The binder covers a surface of ribosomal RNA large subunit methyltransferase H formed by two helical stretches and a neighbouring loop, where nonpolar, aromatic and charged side chains lie together.

Target sequence: MNIQIVTVGKLKEKYLVQGIAEYLKRLSAYAKVTIVEVPDEKAPEVLSDAEMKQVKDKEGARILAKIPDDAYVIALAIDGKMKSSEEFAADLDKLATYGKSKVTFVIGGSLGLSEAVLKRSNERISFGRLTLPHQLMRLVLVEQVYRAFRIVRGEPYHK

Starting design, a 67-residue minibinder: SKEEQEELADYLLELIKRMIEDTDGDKFEEYYFKMLKSLVKKYGLDEKEVFKRFYEIIEEHRRRRRR

In silico complex, binder last:
């Protein structure tokens, strides 16, 4: 199973870089996991609705360019379906069982995902109603994917 | 809501605990502190409770290392 994570922007904090690297190392026992960073779009602190759409659309086009045509795409969105870790694990296992060899997770920048990326996505999920910074969401996703494989294998890690 | 705030705090503290254990990362204490302080302010989390639990995690990890 090949898992791709397409994200916007560079990580700023060493603990995020190190934490993600550790979970990617552990994940190598279960799957091929790669992270693809696309450039963020610089924006002023205060944006009109039109300016926000322009930033999201530009970042979205960069995201779409990295997604294989045959990938099953899962977008992280605040309005996505909230899943327990057990539900998420079961859904990933089902994708692997049905021969979906390419799964792409997408994390947007600070303004979220464009409509084009959401339309391309096969599924939208959320890990909580409160919006975490997008760079922290990268760590959260990697940890949740690792937790999912531990759950599927019946291995101790959760709770 | 208060319930959502408590759920977020619980998750963040568990994530930090696992990161410290997984990476031997108590050397990153200052960075975890800054992250927690920022999120406590942003989401109105219970600052006293969050940091009480944070320092319990740090002390427990250091105690295990001394053994």
């Amino acid at each position: 199973m090949n898992i791709q994570i397409v994200t916007v922007g560079k990580l700023k904090e060493k603990y995020l870089v190190q934490g993600i690297a550790e979970y990617l190392k552990r994940l190598s026992a279960y799957a091929k996991v790669t992270i693809v960073e696309v450039p963020d779009e610089k924006a002023p602190e205060v944006l009109s609705d039109a300016e926000m759409k322009q930033v999201k659309d530009k970042e979205g086009a960069r995201i779409l360019a990295k997604i294989p045509d045959d990938a099953y795409v899962i977008a992280l969105a605040i309005d996505g379906k909230m899943k327990s870790s057990e539900e998420f694990a079961a859904d990933l296992d089902k994708l692997a069982t049905y021969g979906k060899s390419k799964v792409t997770f997408v994390i947007g920048g600070s303004l979220g995902l464009s409509e084009a990326v959401l339309k391309r996505s096969n599924e939208r999920i959320s890990f909580g109603r409160l919006t975490l910074p997008h760079q922290l969401m990268r760590l959260v996703l990697v940890e949740q994917v690792y937790r999912a494989f531990r759950i599927v294998r019946g291995e101790p890690y959760h709770k | 809501s208060k319930e959502e705030q408590e759920e977020l705090a619980d998750y963040l503290l568990e994530l930090i605990k696992r990161m410290i254990e997984d990476t031997d990362g108590d050397k990153f204490e200052e960075y975890y502190f800054k992250m927690l302080k920022s999120l406590v302010k942003k989401y109105g989390l219970d600052e006293k409770e969050v940091f009480k639990r944070f320092y319990e995690i740090i002390e427990e990890h250091r105690r295990r290392r001394r053994r």

All structures and binding effects described here are computed predictions, and none has been measured. Each mutant is made from the working design, the best so far, and compared with it. Substitutions are always in the binder.

## Mutant 1

Does changing L to F at position 8, Y to F at 11 and L to Y at 39 strengthen predicted binding? Yes, by a large margin.

In the binder's first helix, F8 leaves target L130, keeps L132 and reaches P133 and L136. F11, lacking the hydroxyl, loses a hydrogen bond to target E143 but adds L130 and L132 to its contact with V140. In the second helix, position 39 moves from target P133 to Y15 and L136. The binder also shifts, and its R18 gains a salt bridge to target E143. Aromatic rings plausibly suit this nonpolar patch, though no single substitution can take the credit. All three are carried forward.

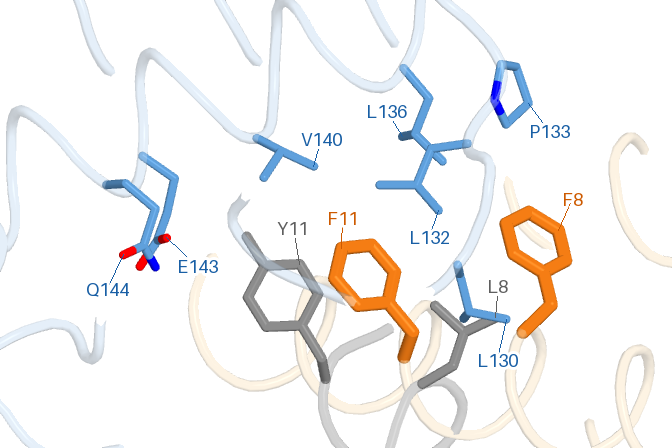
Y11F and L8F near target L130, L132, P133, L136 and V140, with old side chains gray, new ones orange and target residues blue. The close-ups each come from a single predicted structure, whose polar contacts are dashed; some don't hold up in repeat predictions, and the text doesn't count them.

## Mutant 2

Is predicted binding better or worse with F to E at position 11 and E to A at 21? Worse.

F11 lies against target L130, L132 and V140, whereas glutamate only grazes R129 and L130. Position 21, later in the first helix, has no lasting target contact in either form. Replacing a ring with a charge beside nonpolar residues is the likelier cause, and the working design stands.

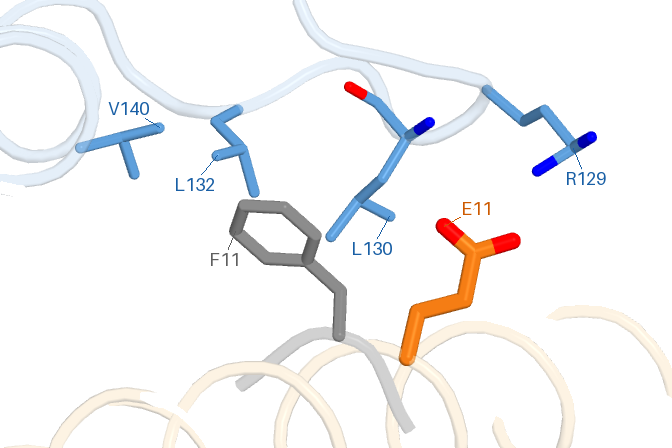
F11E beside target R129, L130, L132 and V140.

## Mutant 3

Is T to I at position 23 expected to enhance affinity, reduce it or leave it alone? Enhance it.

In the loop between the binder's helices, threonine touches target E22 and R26. Isoleucine keeps E22, reaches Y23 and forms a backbone hydrogen bond with R26, while binder Y31 gains a hydrogen bond to target Q18. The more hydrophobic side chain probably fits better beside the target's tyrosine ring. I23 is kept.

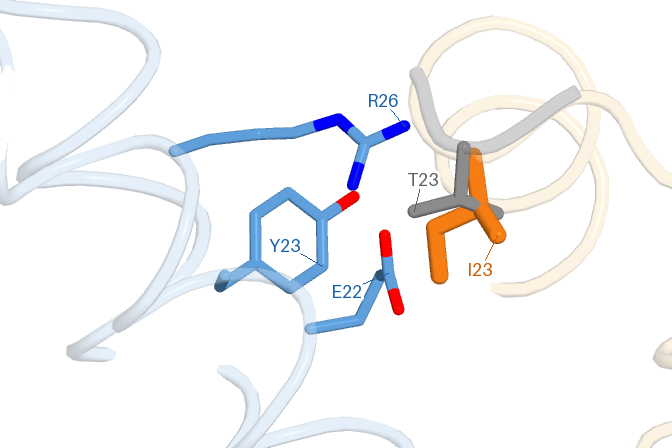
T23I beside target E22, Y23 and R26.

## Mutant 4

Is a mutant with I to K at position 23, Y to R at 31 and Y to F at 39 predicted to bind more strongly? No, it appears to bind far more weakly.

K23 retains only a glancing contact with target R26, and neighbouring binder D22 loses its hydrogen bonds to target Y23 and R26, though it gains a salt bridge with the latter. In the second helix, R31 loses target K14 and the hydrogen bond to Q18, while F39 keeps the same partners. Placing positive charges near the target's own may be the problem. None is kept.

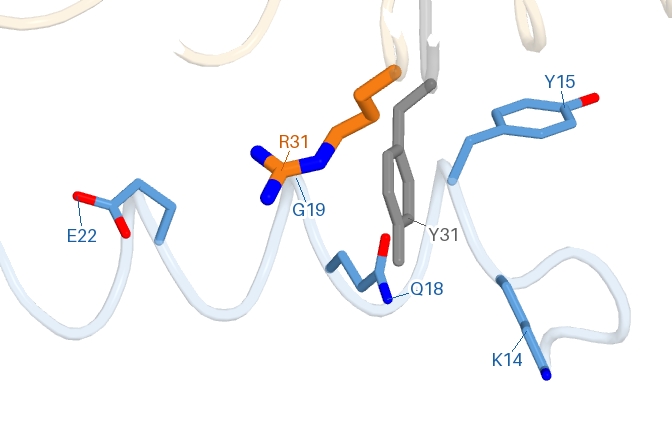
Y31R near target K14, Y15 and Q18.

## Mutant 5

Does D to L at position 22 leave modelled binding better or worse? Worse.

At the end of the first helix, D22 hydrogen bonds to target Y23, Y157 and, through backbone, R26, and forms a salt bridge with R147. Leucine touches much the same surface without these bonds. Their loss seems to outweigh any relief from removing a negative charge near target E143, so D22 stays.

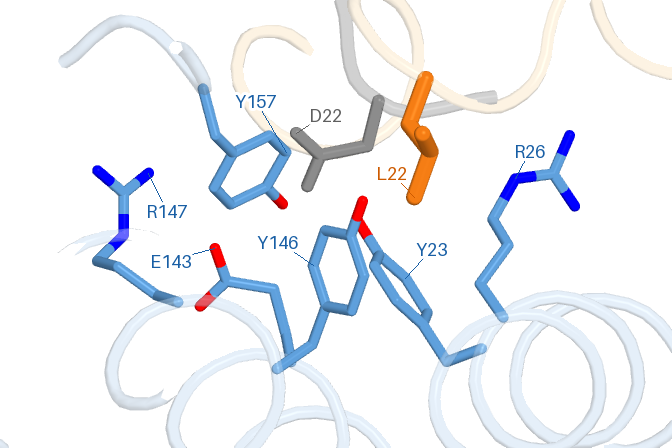
D22L among target Y23, R26, Y146, R147 and Y157.

## Mutant 6

How does F to M at position 28 rate in predicted affinity: enhancing, reducing or neutral? Enhancing.

Early in the second helix, phenylalanine only brushes target Q18 and E22. Methionine settles against E22, perhaps because a flexible chain fits where a rigid ring cannot. Although binder Y31 loses its hydrogen bond to target Q18, M28 joins the working design.

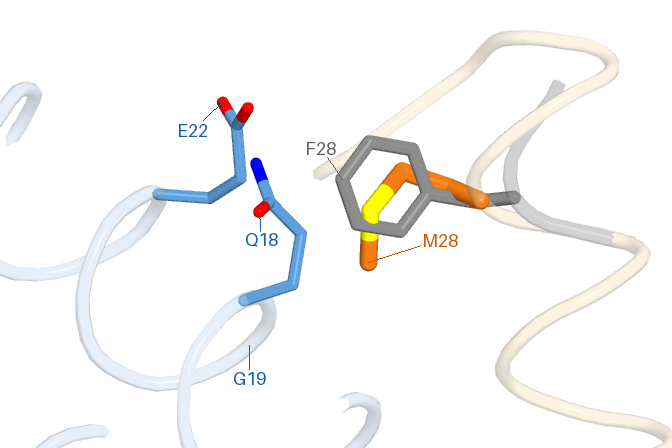
F28M near target Q18, G19 and E22.

## Mutant 7

Do L to W at position 15 and R to K at 18 give stronger predicted binding? No, much weaker.

In the first helix, L15 rests against target V140 and E143, and R18 forms a salt bridge with E143. The mutant cannot be placed reliably on the target, so its contacts are unknown. Tryptophan may be too bulky here, but its effect cannot be separated from lysine's. Both are dropped.

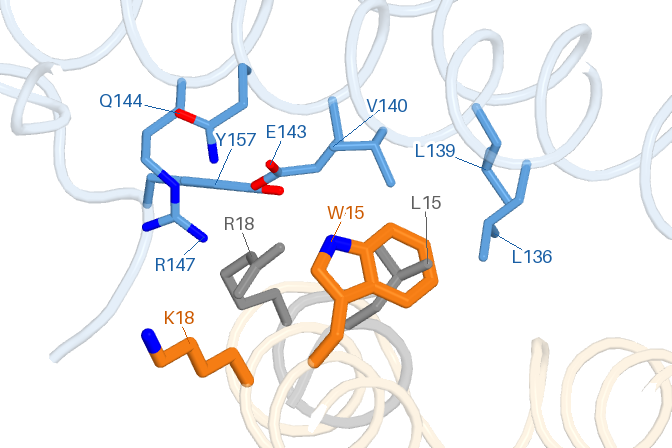
L15W and R18K with target L139, V140, E143 and R147.

## Mutant 8

Is the binder expected to bind better or worse with E to W at position 21? Far worse.

Glutamate has no stable target partner, while tryptophan reaches target Y157. That added contact does not explain the result, and it shows that touching more of the target need not help. E21 stays.

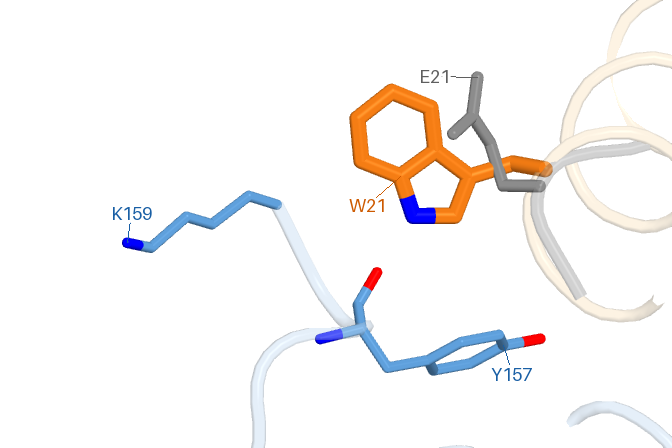
E21W near target Y157 and K159.

## Mutant 9

Does R to M at position 18 enhance, reduce or preserve computed affinity? It reduces it sharply.

Arginine lies along target E143 and R147, pairing with the first despite the like charge of the second. Methionine only skims target Q144 and R147, and binder Y31 loses contact with target Y15. The missing salt bridge is a likely cause, and R18 is retained.

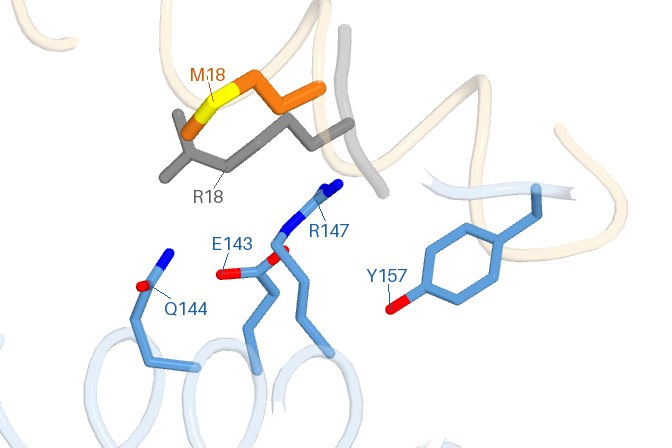
R18M beside target E143, Q144 and R147.

## Mutant 10

Is binding predicted to be stronger with D to P at position 24 and R to Q at 67? Yes, it appears stronger.

Neither position, one in the connecting loop and one at the binder's C terminus, holds a target contact before or after, so contacts offer no explanation. Proline might stiffen the loop, but its effect is not isolated. Both substitutions are carried forward.

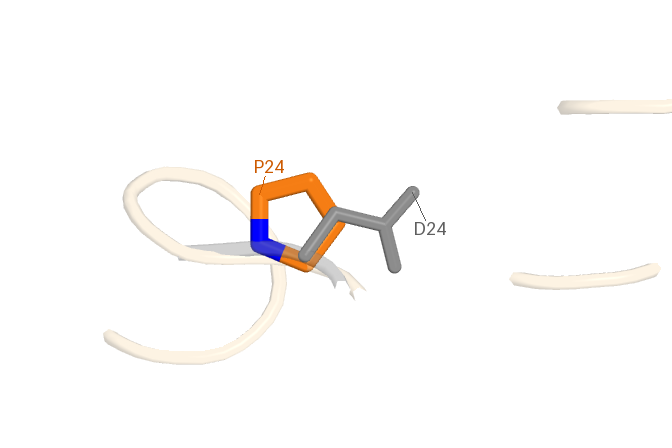
D24P, with no target residue close enough to be drawn.

## Mutant 11

Do E to R at position 7, F to M at 11 and M to A at 35 make predicted binding better or worse? Much worse.

R7 in the first helix still touches target L130, and A35 in the second still touches target Y15. M11 keeps target L132 but loses V140, and binder L15 and R18 no longer nestle against target E143, despite new contacts elsewhere. Smaller side chains at 11 and 35 may fill the interface less well. The working design is unchanged.

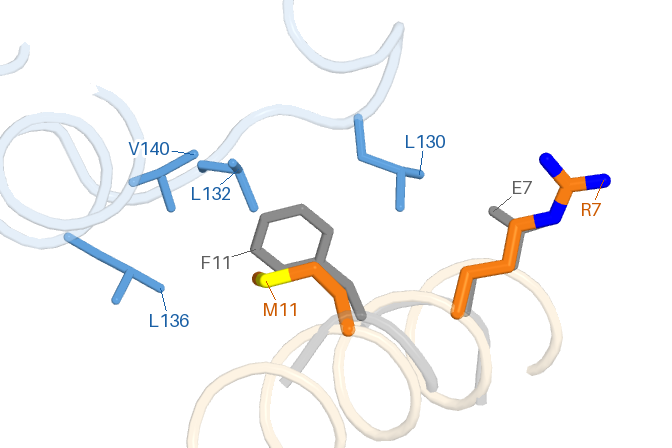
F11M and E7R near target L130, L132, L136 and V140.

## Mutant 12

Are I to L at position 23 and Y to I at 31 together enhancing, reducing or neutral for predicted affinity? About neutral.

Leucine meets the same target residues as isoleucine: E22, Y23 and R26. I31 keeps target Y15 and Q18 but gives up K14. Similar nonpolar coverage may explain the tie, and the pair is not adopted.

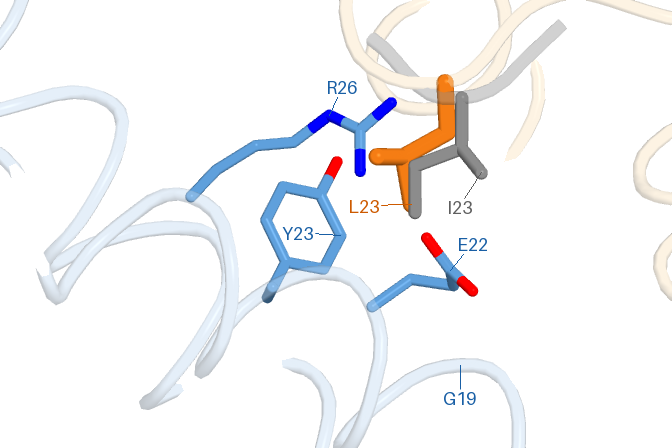
I23L beside target G19, E22, Y23 and R26.

## Mutant 13

Is the mutant with F to R at position 11 and R to Q at 18 expected to bind more tightly? No, it looks weaker.

R11 exchanges nonpolar contact with target L132 and V140 for a hydrogen bond to the backbone of target F127. Q18 still touches target E143 but, being uncharged, cannot form the salt bridge. Either loss could matter, and neither substitution is kept.

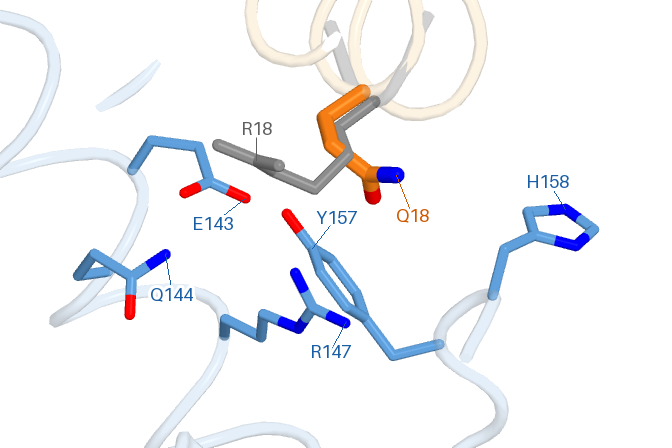
R18Q near target E143, Q144 and R147.

## Mutant 14

Does modelled binding get better or worse with E to D at position 7, M to K at 19 and D to V at 22? Far worse.

Beforehand, E7 touches target L130, M19 sits against target Y23 and L139, and D22 hydrogen bonds to target Y23 and R26. No dependable arrangement of the complex emerges afterwards. A charge in methionine's nonpolar site and the loss of aspartate's polar group could both contribute. All three are discarded.

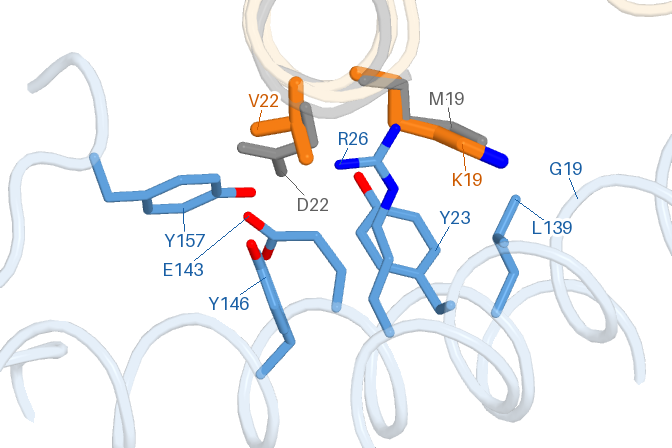
D22V and M19K with target Y23, R26, L139 and Y146.

## Mutant 15

Is Y to I at position 32 predicted to raise affinity, lower it or make no difference? Lower it.

Neither side chain has a consistent target contact from this second-helix position, so the interface does not account for the result. Tyrosine may support the binder's own fold, and it stays.

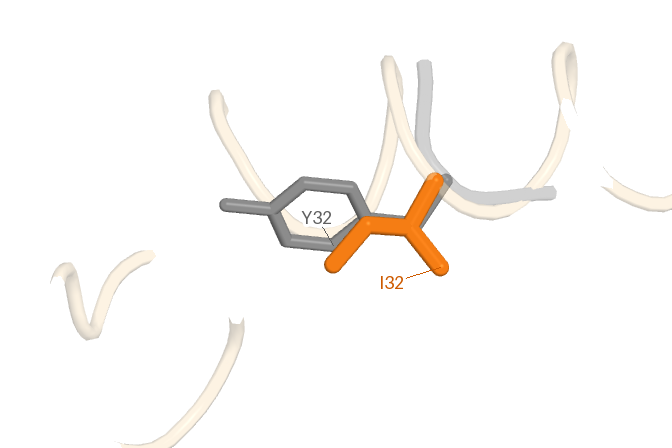
Y32I, with no target residue near enough to show.

## Mutant 16

Do Y to I at position 31, F to Y at 33 and S to G at 38 strengthen predicted binding? No, it appears comparable.

All three lie in the second helix. I31 again keeps target Y15 and Q18 while losing K14, and position 33 has no regular target partner. G38 gives up serine's hydrogen bond to target Y15 and hardly reaches it. These contacts seem dispensable, unless the substitutions offset one another. The working design stands.

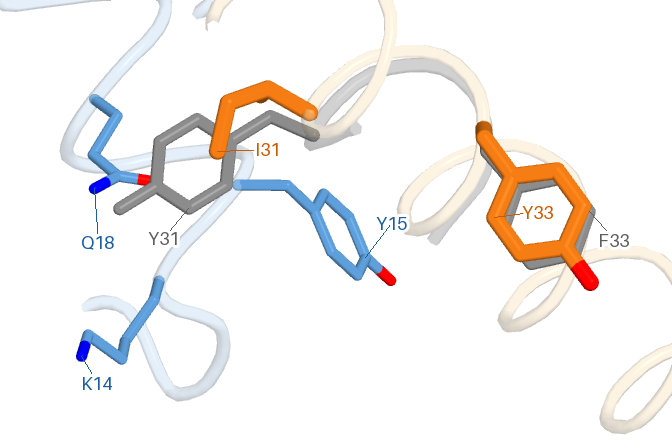
Y31I and F33Y with target K14, Y15 and Q18.

## What this target wants

The best design overall is mutant 10, predicted to bind far better than the start. Its new residues are F8, F11, I23, P24, M28, Y39 and Q67.

Final sequence: SKEEQEEFADFLLELIKRMIEDIPGDKMEEYYFKMLKSYVKKYGLDEKEVFKRFYEIIEEHRRRRRQ

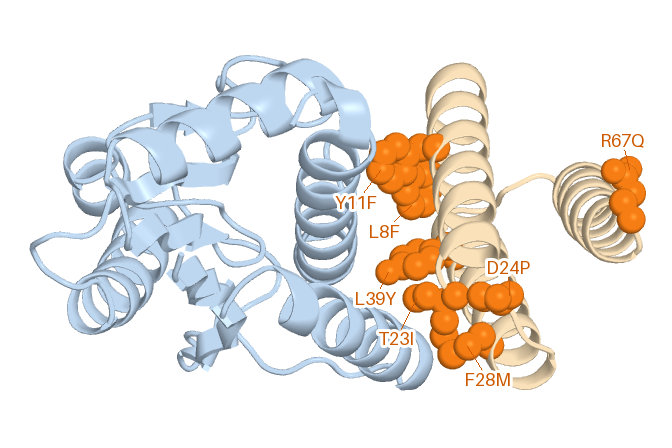
The final complex, with the target pale blue, the binder pale orange and side chains that differ from the start as orange spheres.

The predictions favor a first helix that presents phenylalanines at 8 and 11 to the target's nonpolar L132, P133, L136 and V140, with L15 and M19 continuing that face. They also favor particular polar groups: binder R18 paired with target E143, and binder D22 hydrogen bonded to target Y23. Position 23 suits a branched nonpolar side chain beside target Y23, and position 28 suits methionine against target E22. Binder Y31, M35, S38 and Y39 cover target Y15, with apparent latitude at 31 and 38. Away from the interface, the predictions favor keeping Y32 and the P24 and Q67 pair.

They argue against replacing R18 or D22 with nonpolar residues, and against tryptophan at 21. Charges at 11, 19 or 23 and a bulky ring at 15 also look unfavorable, although each appears only alongside other substitutions.